# Designing an antibody Fv against a mycobacterial NlpC/P60 protein

The target, an NlpC/P60 domain-containing protein from Mycobacteriaceae: MKTAFGAAVLLAAALSVAPAHADPSVVPAARTRIGSPYRWGAAGPDAFDCSGLVVWAYAQIGVQLPHSSEALAVGGQPITRDELAPGDIVTFYPNATHAAIYSGDGMVIHASKPGQPVAEVPLDQAGPFHNARHYS

The starting Fv: VH: QVQLVQSGAEVKKPGSSVKVSCKASGGTFSIYRVNWVRQAPGQGLEWMGGIDPLVGYANYAQKFQGRVTITADKSTSTAYMELSSLRSEDTAVYYCARPPDELTFYSNLMGVWGQGTTVTVSS VL: QSVLTQPPSASGTPGQRVTISCSGSSSFPEDRPINWYQQLPGTAPKLLIYDDDERPSGVPDRFSGSKSGTSASLAISGLQSEDEADYYCAAKLDDNSRAVFGGGIKLTVL

Predicted structure:
Amino acid sequence: MKTAFGAAVLLAAALSVAPAHADPSVVPAARTRIGSPYRWGAAGPDAFDCSGLVVWAYAQIGVQLPHSSEALAVGGQPITRDELAPGDIVTFYPNATHAAIYSGDGMVIHASKPGQPVAEVPLDQAGPFHNARHYS
Amino acid sequence: QVQLVQSGAEVKKPGSSVKVSCKASGGTFSIYRVNWVRQAPGQGLEWMGGIDPLVGYANYAQKFQGRVTITADKSTSTAYMELSSLRSEDTAVYYCARPPDELTFYSNLMGVWGQGTTVTVSS
Amino acid sequence: QSVLTQPPSASGTPGQRVTISCSGSSSFPEDRPINWYQQLPGTAPKLLIYDDDERPSGVPDRFSGSKSGTSASLAISGLQSEDEADYYCAAKLDDNSRAVFGGGIKLTVL
């Protein structure tokens, strides 16, 4: 009587559910860029425009996004302001001309305009809210 | 090596519409913005609009707003430009273009070009 | 009027250095990077310079870009007969990837 190897495959598969790339890596990546200069058309690593920071941060977790705040405002899953979680994208102004990364606690990280380095600011100081999008 | 292959030349009457296709081969289609540029005979380059296929968002130069529609079909790796209410001034070569592979973050940079599609509008 | 303005033509002789220009309108922001495209007769345009002064791979180093304020320049050193072409400057107009071309400049090599 011998034969004793069971199937543990199911438990290993459950533990391998894509844990790393949803939320936590986008916000820490964006925070590493606080203080970086604003440069039109730039998407890092050393300078950014508003959508360029979003694109760069998501690229660090292997997610490619379009370098356009209007395009960001259309893609992903629409969420309400109350559903925001760290890593979600917030767009601003009626034509979605600005974009930022929600960092939690009512804060966003953004590259706002020439002469302003990348900063973490209250969401309501980044511009009038347009919409919020969840990208995974 | 990525290529952009456009549909063949077209001859159109004033008031009609034209739809030009731009098929990408090699490489990933959805992550590259596709721009549309035209050039009338003896004239310069004129940006018409573009689309981000990943999210399906298109925008246009103000001159063409209301007459141009740009779309993308990710399943066939093909972008389309449709120009309506054609006039003789729309006679041009129409190009599609997208960023080079190594410069993907430069969405309106046109490093890879289609061969061009001649559209002739004659009365 | 045009956001980017170029003279309609320029000329040079083989072996010399020629500089061709592109001027932004007074309302055009000074921080917008300028790209350059070459169009040989009967062909699609080719990207020559991006981000003011960067060369994509395959572009000879005798092509160089520079920018001062809203004025951009493309310099071609060691001018060759095959450099006879139309040259366009271009820029990104807004965060949503709208673009504009200058009117183009025809370079003749005499």

The site combines helical target residues, including S69, E70, A71 and V74, with loop residues such as W40, G41, D49 and Q64 through S68. Numbering runs sequentially along each chain, without an antibody scheme. All structures and outcomes here come from computation, not from laboratory measurement.

## Step 1

Problem: What follows from heavy-chain D52M in CDR-H2 and light-chain D31E in CDR-L1?

Solution: The pair is predicted to be severely damaging. Originally, heavy-chain D52 rests against target P66 and A71, and light-chain D31 against target W40. One replacement removes a charge and the other lengthens an acid, but the variant cannot be placed reliably, so the cause is unclear. The start remains the working design.

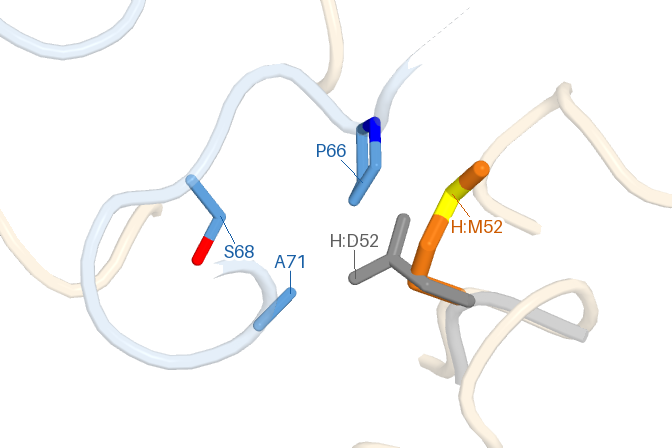
Heavy-chain D52M near target P66, S68 and A71, with the old side chain gray, the new one orange and target residues blue. Here and below, any dashes link polar atoms that lie close in one sampled model; the text follows the consensus of the predictions, so the two can differ.

## Step 2

Problem: How does the Fv fare with heavy-chain Y57R in CDR-H2, heavy-chain F105Y in CDR-H3 and light-chain R32Q in CDR-L1?

Solution: It ranks far worse, and the replacements are dropped. Heavy-chain Y57 ordinarily hydrogen-bonds to target E70 and lies against E70, A71 and V74. Heavy-chain F105 meets the nonpolar target residues A43, V55 and A59, while light-chain R32 touches target W40. Several patches change at once, and no dependable pose shows which matters.

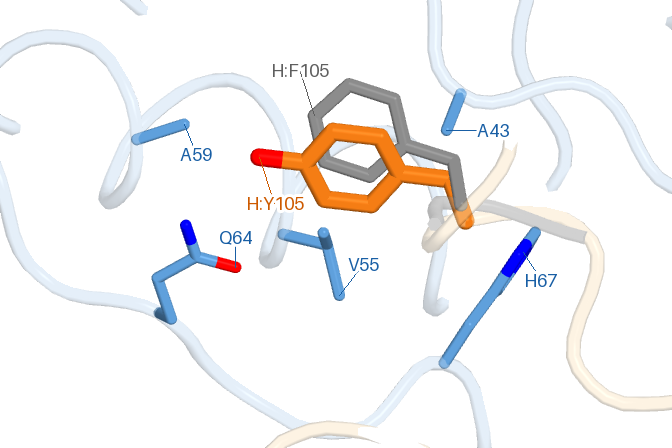
Heavy-chain F105Y, superimposed on the earlier pose, with target A43, V55, A59, Q64 and H67.

## Step 3

Problem: What do light-chain R32W and D95Y, the latter in CDR-L3, do to the complex?

Solution: They are predicted to destabilize it greatly and are not kept. Light-chain W32 still touches target W40. Light-chain Y95, however, trades the aspartate's hydrogen bonds to target S51 and S69 for packing against W40 and T97. Neighboring light-chain N96 also loses its bonds to target S69 and the E70 backbone, suggesting that a bulky ring disrupts this polar network.

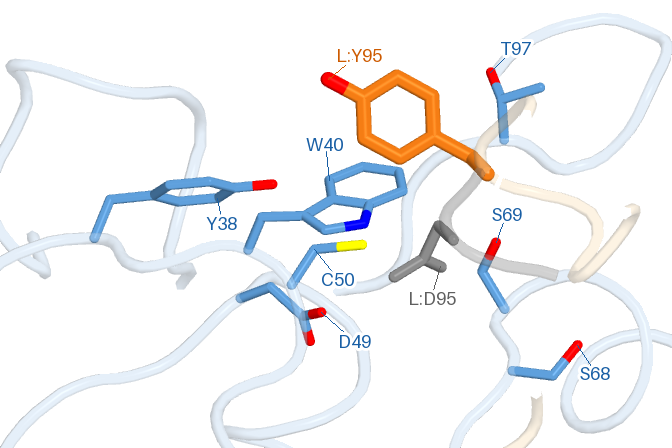
Light-chain D95Y among target Y38, W40, D49, S68, S69 and T97.

## Step 4

Problem: What is the effect of heavy-chain I31T in CDR-H1, heavy-chain D52E and light-chain N96S in CDR-L3?

Solution: The set is predicted to be tolerated, ranking about the same, and the working design stands. Heavy-chain T31 keeps its contact with target Q64 and adds a hydrogen bond. Heavy-chain E52 preserves both the charge and the contacts with target P66 and A71. Light-chain S96 still bonds to target E70 but releases S69 and the E70 backbone. Gains and losses may offset each other.

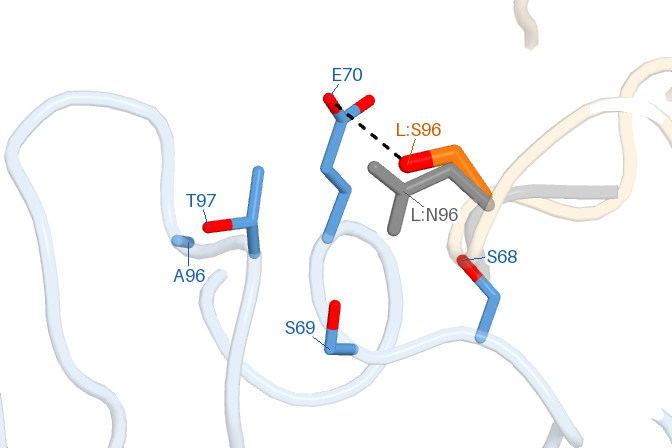
Light-chain N96S beside target S68, S69, E70, A96 and T97.

## Step 5

Problem: How does computed binding respond to heavy-chain Y57P and F105V?

Solution: It goes down sharply, and both are discarded. The variant has no trustworthy placement. Proline cannot supply tyrosine's hydrogen bond to target E70, and valine offers less surface than phenylalanine to target A43, V55 and A59, so either lost ring could contribute.

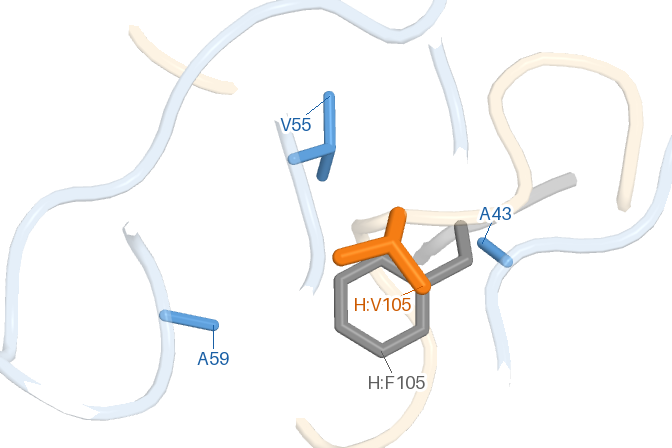
Heavy-chain F105V with target A43, V55 and A59.

## Step 6

Problem: What happens with heavy-chain L109D in CDR-H3 and light-chain A99N in CDR-L3?

Solution: The pair is predicted to be advantageous and enters the working design. Neither position touches the target consistently, before or after. Elsewhere, heavy-chain F105 gains target A42 while losing V55 and a backbone hydrogen bond to H67, and light-chain D31 leaves target W40. These contacts do not explain the gain; the polar side chains may act through loop shape.

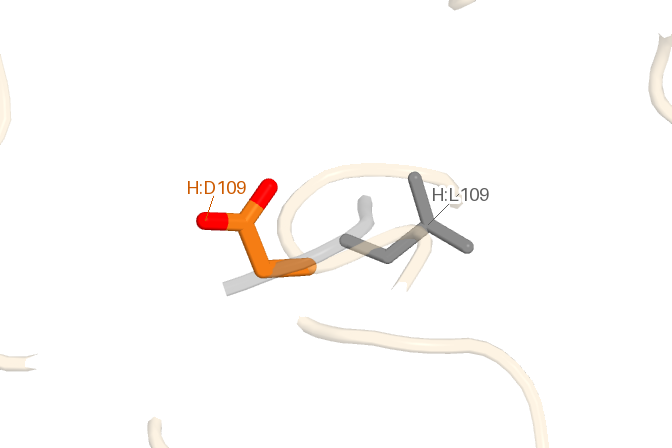
Heavy-chain L109D, with no target residue near enough to draw.

## Step 7

Problem: Where do heavy-chain Y57R, heavy-chain Y106V in CDR-H3 and light-chain D31I leave predicted affinity?

Solution: Predicted affinity is much lower, so none is retained. In the working design, heavy-chain Y57 covers target E70, A71 and V74, light-chain D31 now meets target P114, and heavy-chain Y106 has no lasting contact. The variant's pose is uncertain. Y57R, shared with step 2, is a suspect, although it is not tested alone.

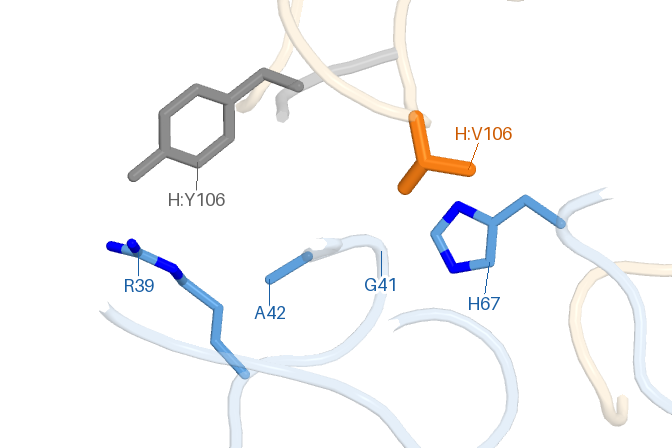
Heavy-chain Y106V, superimposed on the earlier pose, with target R39, G41, A42 and H67.

## Step 8

Problem: How does a variant with heavy-chain D101E and T104R, both in CDR-H3, compare?

Solution: It ranks better and becomes the working design. Neither the old side chains nor their longer successors engage the target steadily. Light-chain D95 gains a hydrogen bond to target S68, while heavy-chain F105 leaves target A42. The benefit appears indirect and cannot be assigned to either replacement.

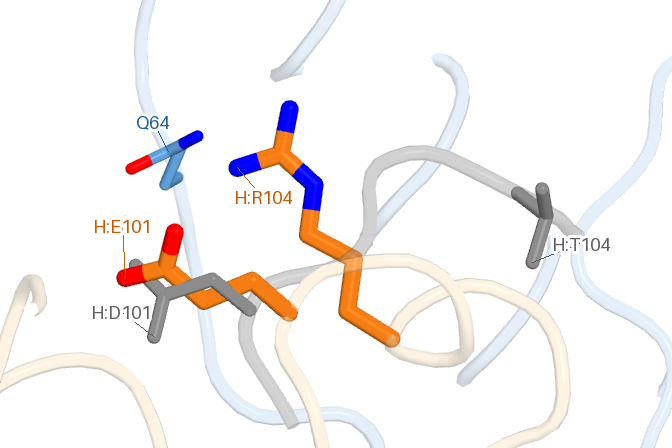
Heavy-chain T104R and D101E with target Q64, the old binder superimposed on the new pose.

## Step 9

Problem: What comes of introducing glycines through heavy-chain F105G and light-chain N99G?

Solution: Computed binding goes down, and the working design is unchanged. At this stage neither position holds a persistent target contact, with or without its side chain. Light-chain D95, though, loses bonds to target S68 and the S69 backbone, and sits near the like charge of target D49 instead of E70. Glycine may loosen the loops, outweighing new light-chain contacts with target P114 and W40.

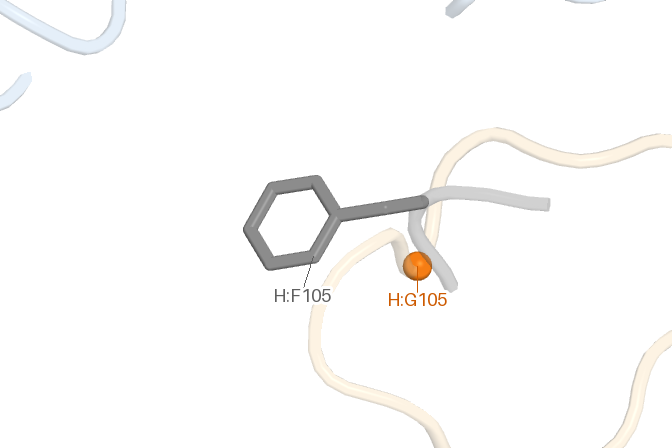
Heavy-chain F105G, with no target residue within drawing range.

## Step 10

Problem: What results from heavy-chain D52S together with light-chain K92D in CDR-L3?

Solution: They are predicted to be highly damaging and are set aside. Beforehand, heavy-chain D52 touches target P66 and light-chain K92 touches target W40; afterward, no convincing pose emerges. K92 forms a salt bridge with target D49 in the starting design, so reversing its charge might cause repulsion. Losing the acid at heavy-chain position 52, as in step 1, may also matter.

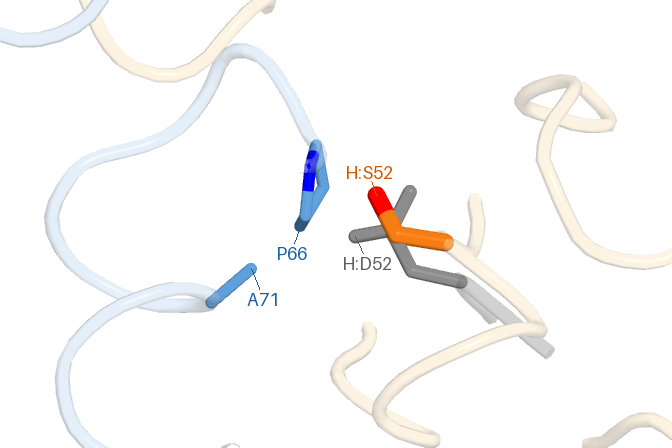
Heavy-chain D52S beside target P66 and A71.

## Step 11

Problem: How do heavy-chain G56D in CDR-H2, heavy-chain S107P in CDR-H3 and light-chain L93D in CDR-L3 affect the complex?

Solution: They are predicted to stabilize it, and all are carried forward. Heavy-chain P107 settles against target G41, where serine has no regular contact, and its ring may stiffen the loop. Heavy-chain position 56 still lacks a steady partner, and light-chain position 93 still only grazes target W40. Heavy-chain L54 also gains target L65, and light-chain N96 bonds to target D49. The credit belongs to the set.

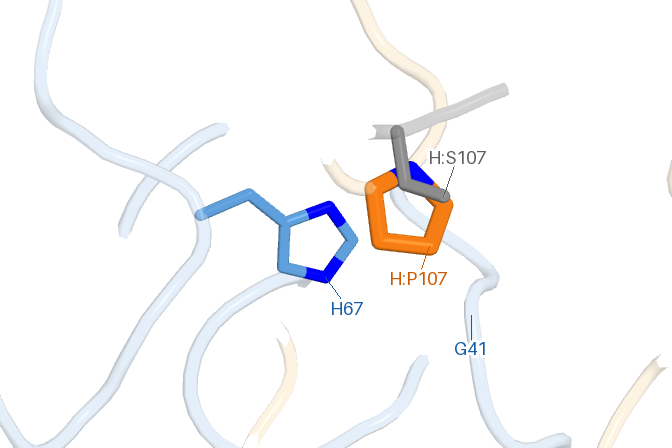
Heavy-chain S107P with target G41 and H67.

## Step 12

Problem: What is the outcome of heavy-chain Y57F with light-chain S97K in CDR-L3?

Solution: The variant ranks far worse and is dropped. Lacking the hydroxyl, heavy-chain F57 still touches target E70 and A71 but loses the E70 hydrogen bond and the V74 contact. Heavy-chain N59 also loses its bond to target E70. Light-chain K97 presses on target S68, which serine only brushes, and light-chain D95 loses its bond there. A new salt bridge between light-chain D51 and target R39 apparently cannot compensate.

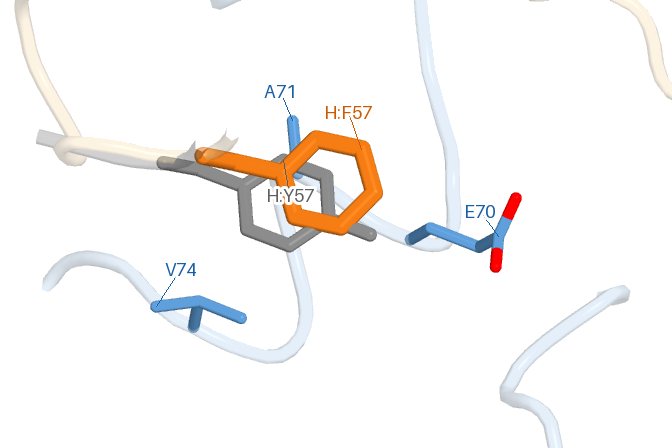
Heavy-chain Y57F against target E70, A71 and V74.

## Step 13

Problem: What happens when arginine gives way to lysine in light-chain R32K and, in CDR-L3, R98K?

Solution: Predicted affinity is lower, so the arginines stay. Light-chain K32 still meets target W40. Light-chain K98 keeps the salt bridge to target E70 but loses the packing against it, and heavy-chain N59 loses its bond to that glutamate. Arginine's broad, flat guanidinium group may provide a fit that charge alone does not.

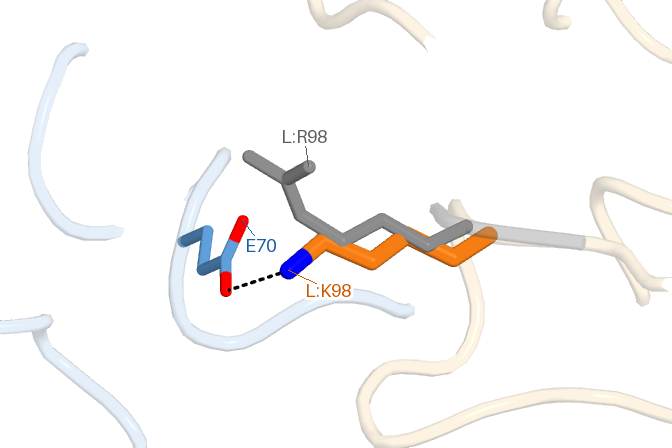
Light-chain R98K beside target E70.

## Step 14

Problem: How do heavy-chain P107L and light-chain N96S fare together?

Solution: They are predicted to be damaging, and neither is adopted. Heavy-chain L107 keeps target G41 and adds H67, but lacks proline's rigidity. Light-chain N96 by now bonds to target W40, D49 and H67, whereas the shorter serine holds only the H67 backbone. Light-chain D95 also loses its bond to the target E70 backbone. N96S is tolerated in step 4, so its cost may depend on these newer partners, or P107L may be responsible.

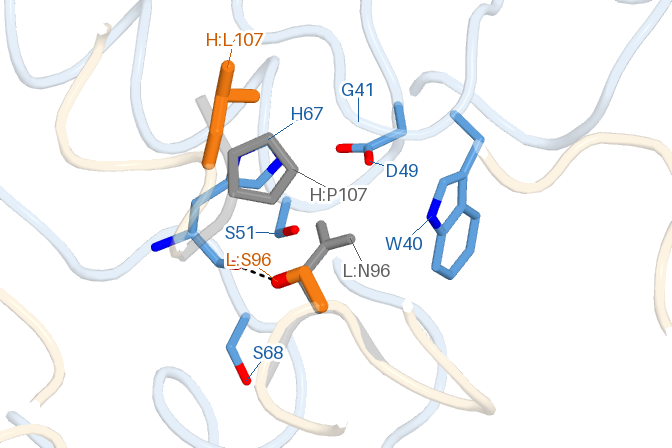
Light-chain N96S and heavy-chain P107L with target W40, G41, D49, S51, H67 and S68.

## The final design and what the target favors

The best design, from step 11, ranks far better than the start and has a confidently predicted interface. It carries heavy-chain G56D, D101E, T104R, S107P and L109D, plus light-chain L93D and A99N.

Its sequence: VH: QVQLVQSGAEVKKPGSSVKVSCKASGGTFSIYRVNWVRQAPGQGLEWMGGIDPLVDYANYAQKFQGRVTITADKSTSTAYMELSSLRSEDTAVYYCARPPEELRFYPNDMGVWGQGTTVTVSS VL: QSVLTQPPSASGTPGQRVTISCSGSSSFPEDRPINWYQQLPGTAPKLLIYDDDERPSGVPDRFSGSKSGTSASLAISGLQSEDEADYYCAAKDDDNSRNVFGGGIKLTVL

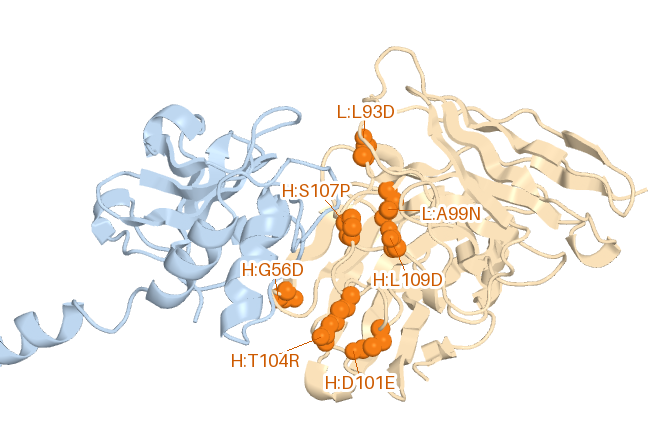
The final complex, with the target pale blue, the binder pale orange and side chains that differ from the start as orange spheres.

The predictions favor a polar network around target H67 through E70. Heavy-chain Y57 and N59 hydrogen-bond to target E70, and light-chain R98 pairs with its charge. Compact polar side chains suit the neighboring surface: light-chain D95 bonds to target S68 and S69, and light-chain N96 to target W40, D49 and H67.

Packing surrounds this network. Nonpolar heavy-chain I31, L54 and V55 cover target Q64 through P66, beside heavy-chain position 52, where an acid appears preferred. Heavy-chain F105 and P107 meet target V55 and G41, while light-chain R32 and P33 lie against target W40.

The modelled gains come from sets that leave the main contact residues intact and mostly add polar or charged side chains at positions with little target contact. The predictions disfavor replacing heavy-chain Y57 or F105, putting a bulky ring at light-chain position 95, reversing the charge of light-chain K92, and exchanging the contacting arginines for lysine. Because every step combines replacements, each single-position preference remains an inference.